Reading an antibody interface against a Duganella peptide

The starting design is an antibody Fv modelled on a putative modified peptide from an unclassified Duganella. Its heavy chain lays mostly nonpolar side chains over the target stretch from Pro74 to Leu82, while its light chain hydrogen-bonds around Thr53 and Ser56 and holds the tail ending at Val86. All structures and binding outcomes here are computed, not measured.

Target sequence: MNLPSHSSDAVNVLLDKLANDDDFRAKLLAQPAETLAGIGINAGAGDIPDLRTLPSKEVVQANRVAMQEKLGSPVAMALFLLAGTV

Starting design: VH: QVQLQQSGAELVRPGTSVKVSCKASGYTLTFLLLEWIKQRPGQGLEWIGVILVSDGDTNYNEKFRVKATLTADKSSSTAYMQLSSLTSDDSAVYFCARAQHDYWGQGTLVTVSA VL: DIVMTQAAPSVPVTPGESVSISCRSSKSLVSDDDNYQLFWFLQRPGQSPQVLIYRASDRFSGVPDRFSGSGSGTAFTLRISRVEAEDVGVYYCMQGFELPFTFGSGTRLEIK

In silico complex, binder last:
């Protein structure tokens, strides 16, 4: 299953929720495929690795512009989901 | 267990190109990100870039963006790196690794000699 | 790019003693309160690098507990207690916080 390129709108929603929404963050760690699908990021079930960690709200806020620019690419999103690389 | 097998040593002339390969095999390949690292003799490690094998998307260290081209064959779980316009500065061992950094290939020695 | 600095190019050690190897980053590597995107590798002569420590302090599977990592923010240390002959090689730190990933210049462990 490929991770497709993501719209800037979907990346923006993701970053807003990671920076501000504890419930979303918990859901993303527990049910990553369903949670991402709910904001328009489609990855097939079973293709998303176990999330070990997410950047803190503070780290997301501090790196928001760079993350918005990068996470539109499939490889960058994959590294973020795999290891929290910003 | 994941294994990364790289292609054999290359002896090439300046100004030519070379293409090296890294084949992944094992039990847990649901998400395959392969990265390449350069090590010149007696020197440290430089990260070249990464490819997501499933769709061929890449990210390059800007230092290598012109020198290196990463491609992949999804059906064989193989990544390739082509180095162009070779000079003696390109003589190095090139490693592939999984982007979790836990499994590394054995390295491919590239020697650029006139 | 994040610059990783290993100020000591080599450290000598007597077998059975302990050593520490330092690494600094030009930018904080913190991901959350307890998670730092910092790796330590050992490269033995003629071999590929092998990961020892991830997230600054977590030992990779099969790595002896005499290897330990510590540090936070921009400053990190690898400690090797009871050094053995098999520990000889070059130790590299690497940041995994952002692309491009970058390595320190390496610290060679030398037996005296």
């Amino acid at each position: 299953m490929n991770l497709p390129s993501h719209s800037s709108d979907a990346v923006n929603v993701l970053l807003d929720k990671l920076a501000n929404d504890d419930d979303f963050r918990a859901k993303l760690l527990a049910q990553p495929a369903e949670t991402l699908a709910g904001i328009g990021i489609n990855a097939g079930a079973g293709d998303i690795p176990d999330l070990r960690t997410l950047p803190s709200k503070e780290v997301v806020q501090a790196n928001r512009v760079a993350m918005q620019e990068k996470l539109g690419s499939p490889v960058a999103m994959a590294l973020f989901l795999l290891a929290g690389t910003v | 267990q994941v294994q990364l097998q790289q292609s054999g040593a290359e002896l090439v002339r300046p100004g030519t190109s070379v293409k090296v390969s890294c084949k992944a095999s094992g039990y847990t390949l649901t998400f395959l990100l392969l990265e390449w690292i350069k090590q010149r003799p007696g020197q440290g490690l430089e990260w070249i870039g990464v490819i997501l094998v499933s769709d061929g998307d890449t990210n390059y260290n800007e230092k290598f963006r012109v020198k290196a081209t990463l491609t992949a064959d999804k059906s064989s779980s193989t990544a390739y790196m082509q180095l162009s316009s070779l000079t003696s500065d390109d003589s190095a061992v090139y490693f592939c690794a999984r982007a979790q950094h836990d499994y590394w290939g054995q390295g491919t020695l590239v020697t650029v000699s006139a | 790019d994040i610059v990783m600095t290993q100020a000591a190019p080599s450290v000598p050690v007597t077998p059975g003693e302990s050593v520490s190897i330092s690494c600094r980053s030009s930018k904080s590597l913190v991901s959350d309160d307890d998670n730092y995107q910092l790796f330590w590798f050992l490269q033995r002569p003629g071999q590929s690098p092998q990961v020892l420590i991830y997230r600054a302090s977590d030992r990779f599977s099969g790595v002896p507990d005499r290897f330990s990592g510590s540090g936070s923010g921009t400053a990190f240390t690898l400690r090797i207690s009871r050094v053995e002959a098999e520990d000889v090689g070059v130790y590299y730190c690497m940041q995994g916080f952002e692309l491009p990933f970058t390595f320190g210049s390496g610290t060679r462990l030398e037996i005296k």

Numbering is sequential along each chain, not a standard antibody scheme. Binder residues are labelled heavy or light, and all others belong to the target. Each step mutates the parent sequence, meaning the best design so far, and is compared with it.

The first step combines light Asp32Leu and Gly96Thr, and predicted affinity is greatly reduced. In the parent, light Asp32 in CDR-L1 hydrogen-bonds to Thr53, and the backbone of light Gly96 in CDR-L3 bonds to Thr85. The variant has no reliable pose, so its contacts cannot explain the loss.

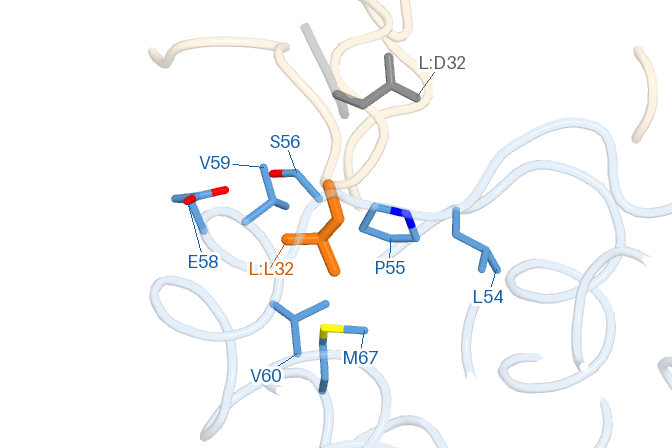
Light Asp32Leu on the parent's pose near Leu54, Pro55 and Ser56, with old side chains gray, new ones orange and target residues blue. Throughout, dashed lines are the polar contacts of just the one model drawn; the text follows the consensus of the predictions, so the two can differ.

Under light Lys27Arg and Asp32Glu, the modelled interface becomes weaker. Both mutations preserve charge, yet light position 27 loses its faint touch on Asn63, and the longer light Glu32 holds neither Thr53 nor Ser56. Matching charge does not guarantee matching geometry.

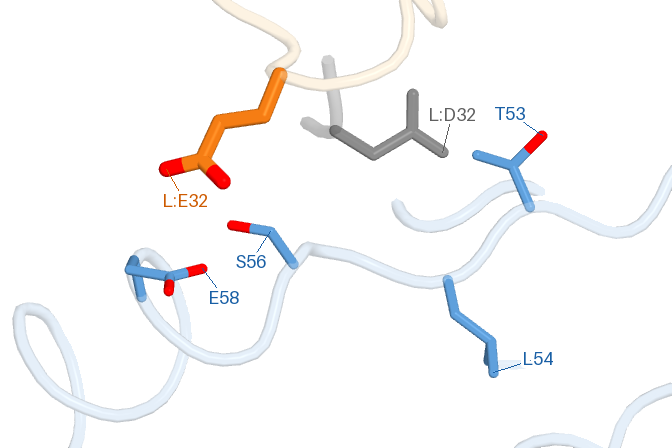
Light Asp32Glu with Thr53, Leu54 and Ser56.

Predicted binding by the heavy Asp57Met, light Ser31Tyr variant trails the parent's badly. Heavy Asp57 in CDR-H2 normally bonds to the Val75 backbone, and light Ser31 pairs backbone to backbone with Ser56. The variant's placement is too uncertain to show which mutation matters.

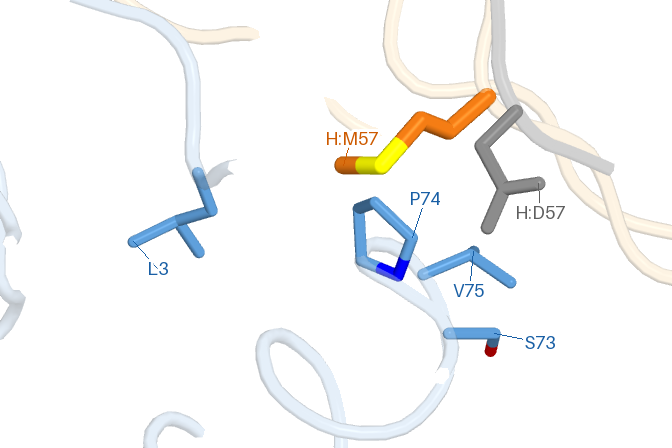
Heavy Asp57Met on the parent's pose, beside Ser73, Pro74 and Val75.

The forecast for heavy Leu33Phe with light Leu99Phe, in two words, is much worse. Both leucines, in CDR-H1 and CDR-L3, pack against Leu79, and heavy Leu33 also meets Ala78. Two rings may crowd this helical patch, though no dependable pose confirms it.

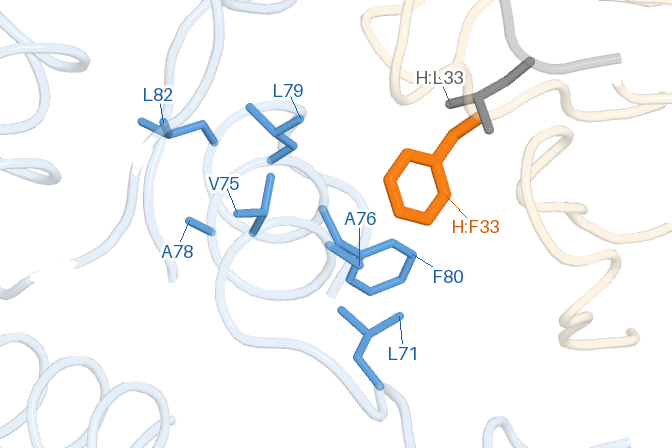
Heavy Leu33Phe with Ala78, Leu79 and Phe80.

For heavy Gln100Glu with light Glu98Asp, the direction of predicted binding is downward. Heavy position 100 in CDR-H3 still rests on Leu82, but now brings a charge to that nonpolar neighbor, a possible cost. Light Asp98 only grazes Val86, where the glutamate also brushed Lys70 and Thr85.

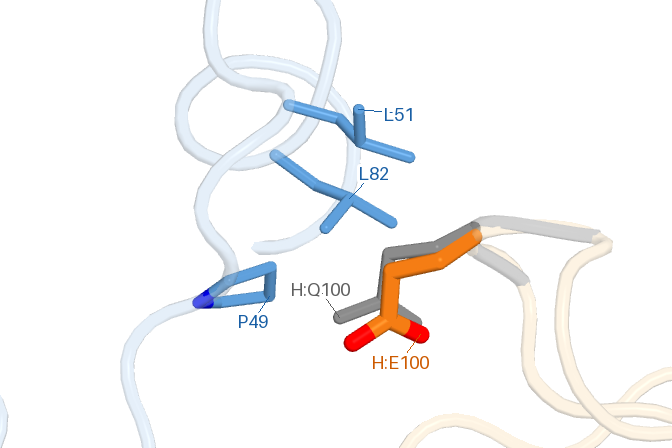
Heavy Gln100Glu with Pro49, Leu51 and Leu82, the parent laid onto the variant's pose.

Predicted affinity after heavy Asp57Glu and light Glu98Thr is reduced. Light Thr98 gains a hydrogen bond to the Val86 backbone. Heavy Glu57, one carbon longer than before, keeps Pro74 but loses both packing and bonding with Val75, which may outweigh the gain.

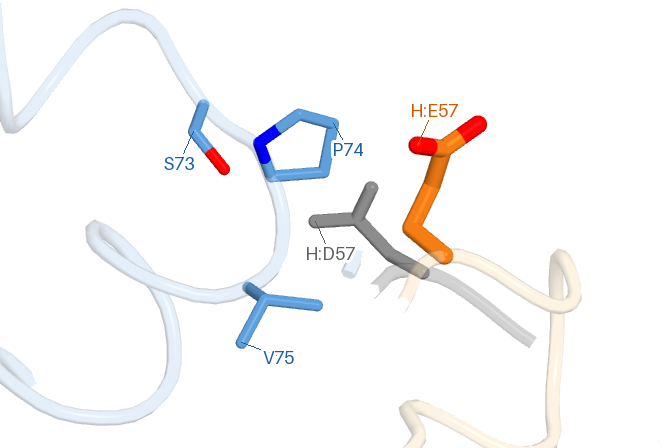
Heavy Asp57Glu beside Ser73, Pro74 and Val75.

Under heavy Phe31His and Leu52Arg, the interface is expected to become far weaker. Heavy Phe31 packs against Leu3, Pro49 and Ala78, and heavy Leu52 against Pro74 and Val75. Two nonpolar contacts turn polar at once, but without a trustworthy pose the cause stays open.

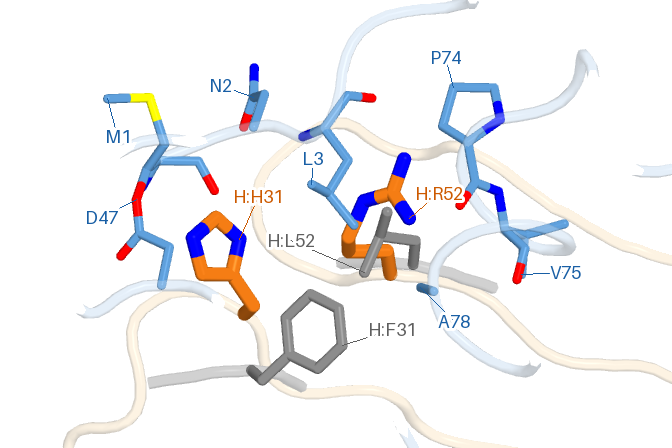
Heavy Phe31His and Leu52Arg on the parent's pose, near Leu3, Pro74, Val75 and Ala78.

Computed binding by the light Ser31Lys, Phe97Leu variant falls behind the parent's. Light Lys31 reaches Thr53, Gly84 and the Ala83 backbone, but the pairing with Ser56 disappears. Light Phe97 covered Val59 and Val86 and paired with the Val86 backbone, whereas leucine only skims the tail. Losing both backbone pairings plausibly loosens the grip.

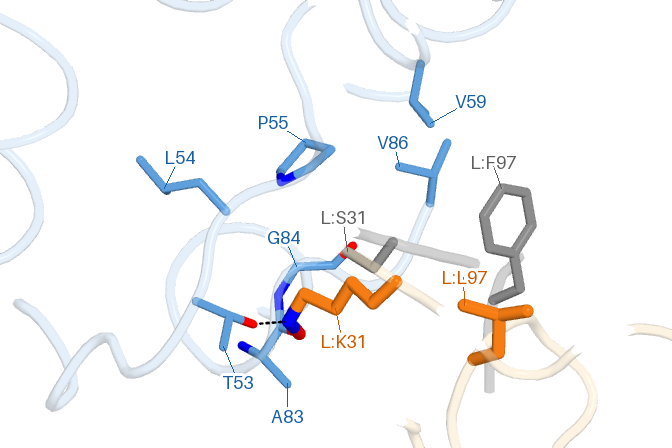
Light Ser31Lys and Phe97Leu with Thr53, Val59, Gly84 and Val86.

Heavy Leu33Asp with Leu52Ile can be summed up as predicted to be far worse. No credible pose emerges. A carboxylate facing Ala78 and Leu79 would be costly to bury, although the altered branching beside Pro74 and Val75 could also contribute.

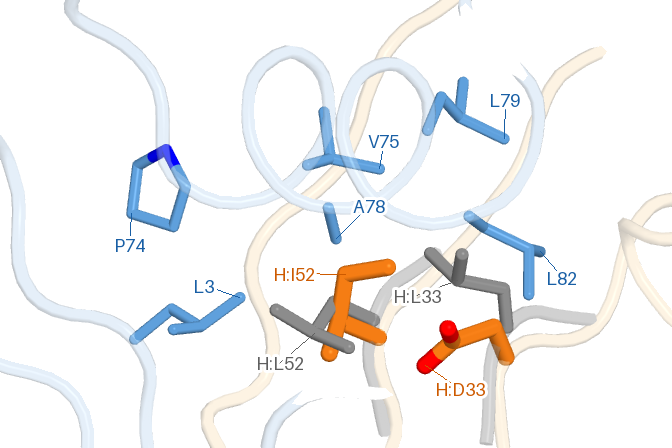
Heavy Leu33Asp and Leu52Ile on the parent's pose, near Pro74, Val75, Ala78 and Leu79.

With light Ser31Tyr and Asp32Ser, predicted binding moves upward. Light Tyr31 keeps the Ser56 backbone pairing and packs against Thr53, Leu54, Pro55, Gly84 and Val86, apparently bridging two target loops. Light Ser32 gives up the Thr53 hydrogen bond and makes only glancing contact. The same tyrosine fared badly alongside heavy Asp57Met, so its company matters. Both mutations join the parent sequence.

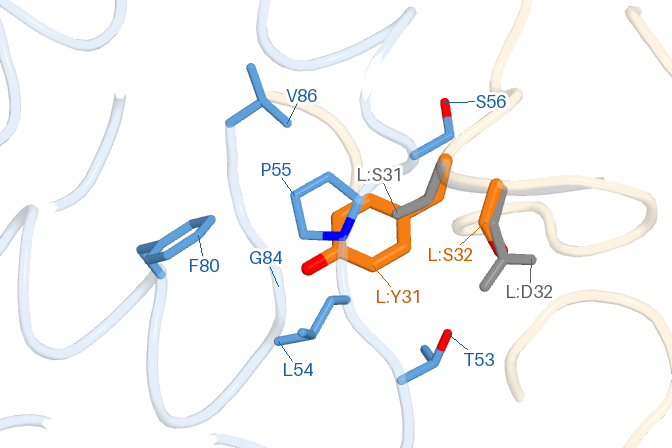
Light Ser31Tyr and Asp32Ser with Thr53, Pro55, Ser56, Gly84 and Val86.

Predicted affinity after light Gln37Ile and Leu99Ile is essentially unchanged. Light Ile37 cannot make the glutamine's hydrogen bonds to the Ala83 and Gly84 backbone, and light Ile99 eases off Leu79 and Thr85. New packing, of heavy Thr30 on Asp47 and light Phe101 on Leu79, may compensate. The parent stays.

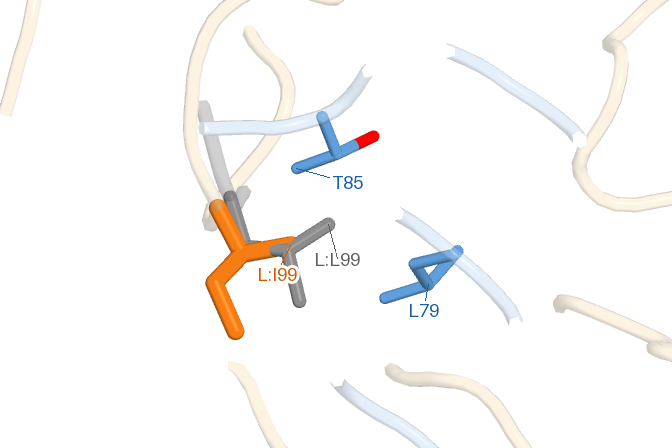
Light Leu99Ile with Leu79 and Thr85.

Under heavy Phe31Arg and light Glu98Asp, the modelled interface becomes stronger. Heavy position 31 trades packing on Ile48, Ala78 and Leu82 for hydrogen bonds to Asn42 and Asp47, while light Asp98 forms a salt bridge with Lys70. The pose shifts, bringing heavy Leu33 and Val50 onto Phe80. Light Asp98 made no such bridge alongside heavy Gln100Glu, so it may depend on this arrangement. Both mutations are carried forward.

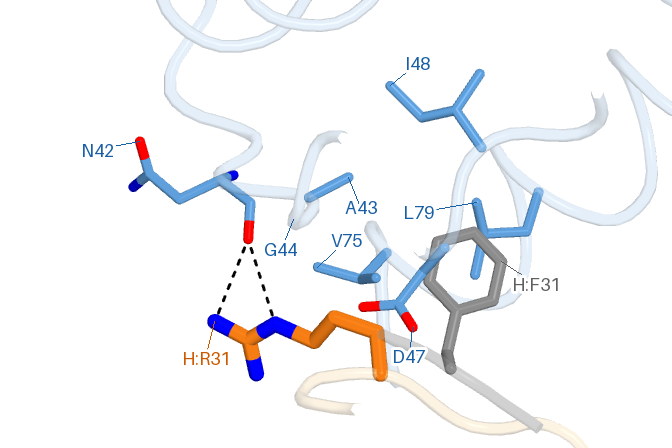
Heavy Phe31Arg with Asn42, Asp47 and Val75.

Predicted binding by the heavy Tyr27His, light Leu99Asn variant lags far behind the parent's. Heavy position 27 has no lasting contact either way. Light Leu99 packed against Lys70, Phe80 and Thr85, but asparagine merely brushes Val86, and the pose moves. Losing that nonpolar support is the likelier cause.

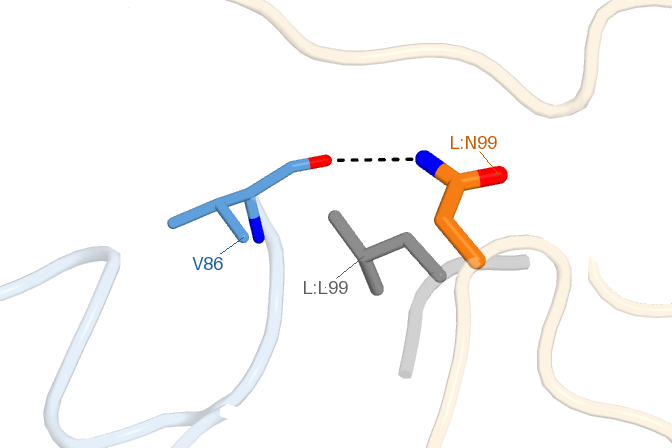
Light Leu99Asn near Val86, the parent laid onto the variant's pose.

In a word, the prediction for heavy Tyr27Gln with light Gly96Glu is worse. Heavy position 27 again stays clear, and light Glu96 keeps the backbone bond to Thr85. Heavy Leu52 leaves Ala76 and heavy Asn59 loses its bond to the Lys70 backbone, changes the mutated sites' own contacts do not explain.

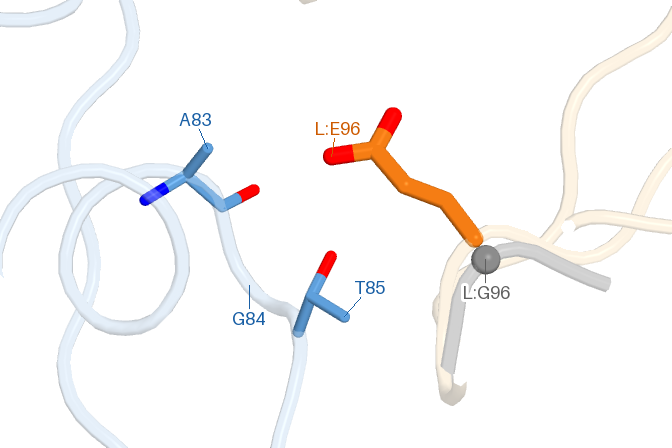
Light Gly96Glu beside Ala83, Gly84 and Thr85.

For heavy Leu52Tyr with light Phe101Ile, predicted binding moves in neither direction. Heavy Tyr52 adds Val75, Leu79 and a hydrogen bond with Asp47 to the existing Ala76 contact. Light Ile101 loses the ring's hold on Phe80 and Thr85. Gain and loss may cancel, and neither mutation is kept.

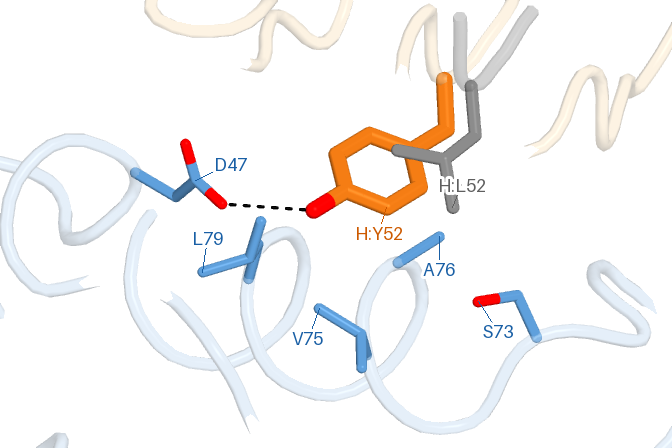
Heavy Leu52Tyr with Asp47, Val75, Ala76 and Leu79.

Predicted affinity after heavy Asp57Glu and light Gly96Lys is sharply reduced. Heavy Asp57 now bonds to the Gly72 and Ser73 backbone, whereas glutamate moves to Pro74 and Val75. Light Lys96 retains the Thr85 bond, but the pose shifts and heavy Leu33 and Val50 leave Phe80, which may account for the drop.

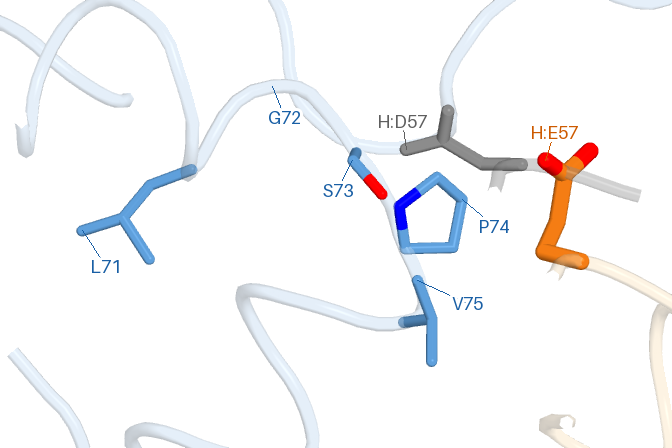
Heavy Asp57Glu along the stretch from Leu71 to Val75.

Under heavy Asp57Phe and light Asp33Pro, the interface is predicted to become stronger. Heavy Phe57 exchanges the backbone hydrogen bonds for ring packing on Leu71, Ser73 and Ala76. Light Pro33 just touches Ser56, where the aspartate had no stable contact, and might stiffen CDR-L1. Their contributions cannot be separated, and both are kept.

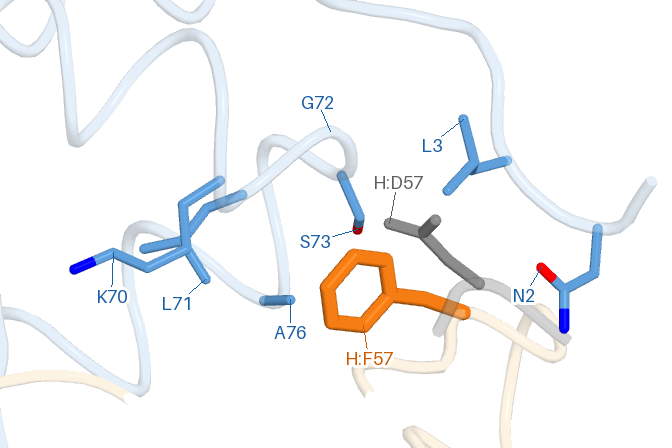
Heavy Asp57Phe with Leu71, Ser73 and Ala76.

This variant is the best overall, with a confidently modelled interface and far better predicted binding than the start. It carries heavy Phe31Arg and Asp57Phe, and light Ser31Tyr, Asp32Ser, Asp33Pro and Glu98Asp.

Final design: VH: QVQLQQSGAELVRPGTSVKVSCKASGYTLTRLLLEWIKQRPGQGLEWIGVILVSDGFTNYNEKFRVKATLTADKSSSTAYMQLSSLTSDDSAVYFCARAQHDYWGQGTLVTVSA VL: DIVMTQAAPSVPVTPGESVSISCRSSKSLVYSPDNYQLFWFLQRPGQSPQVLIYRASDRFSGVPDRFSGSGSGTAFTLRISRVEAEDVGVYYCMQGFDLPFTFGSGTRLEIK

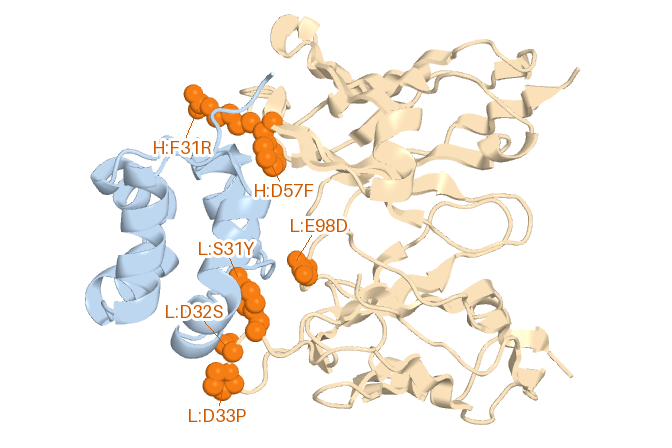
The final complex, with the target pale blue, the binder pale orange and side chains that differ from the start as orange spheres.

The predictions favor a nonpolar center around Phe80, supplied by heavy Leu33 and Val50 and light Leu99 and Phe101. Beside it, they favor aromatic rings: heavy Phe57 by Leu71 and Ala76, light Tyr31 between the Thr53 loop and the tail, and light Phe97 on Val59 and Val86. Backbone bonds from light positions 31, 96 and 97 hold Ser56, Thr85 and Val86. Opposite charges pair light Asp98 with Lys70 and heavy Arg98 with Asp50. Heavy Arg31 arrives with an improvement but has no clear contact in the final model.

Because mutations always come in pairs, the warnings are inferences. The predictions disfavor polar or bulkier replacements for heavy Leu33 and light Leu99, glutamate at heavy position 57, any tested substitute for light Gly96, and changes that give up the backbone pairings with Ser56 and Val86.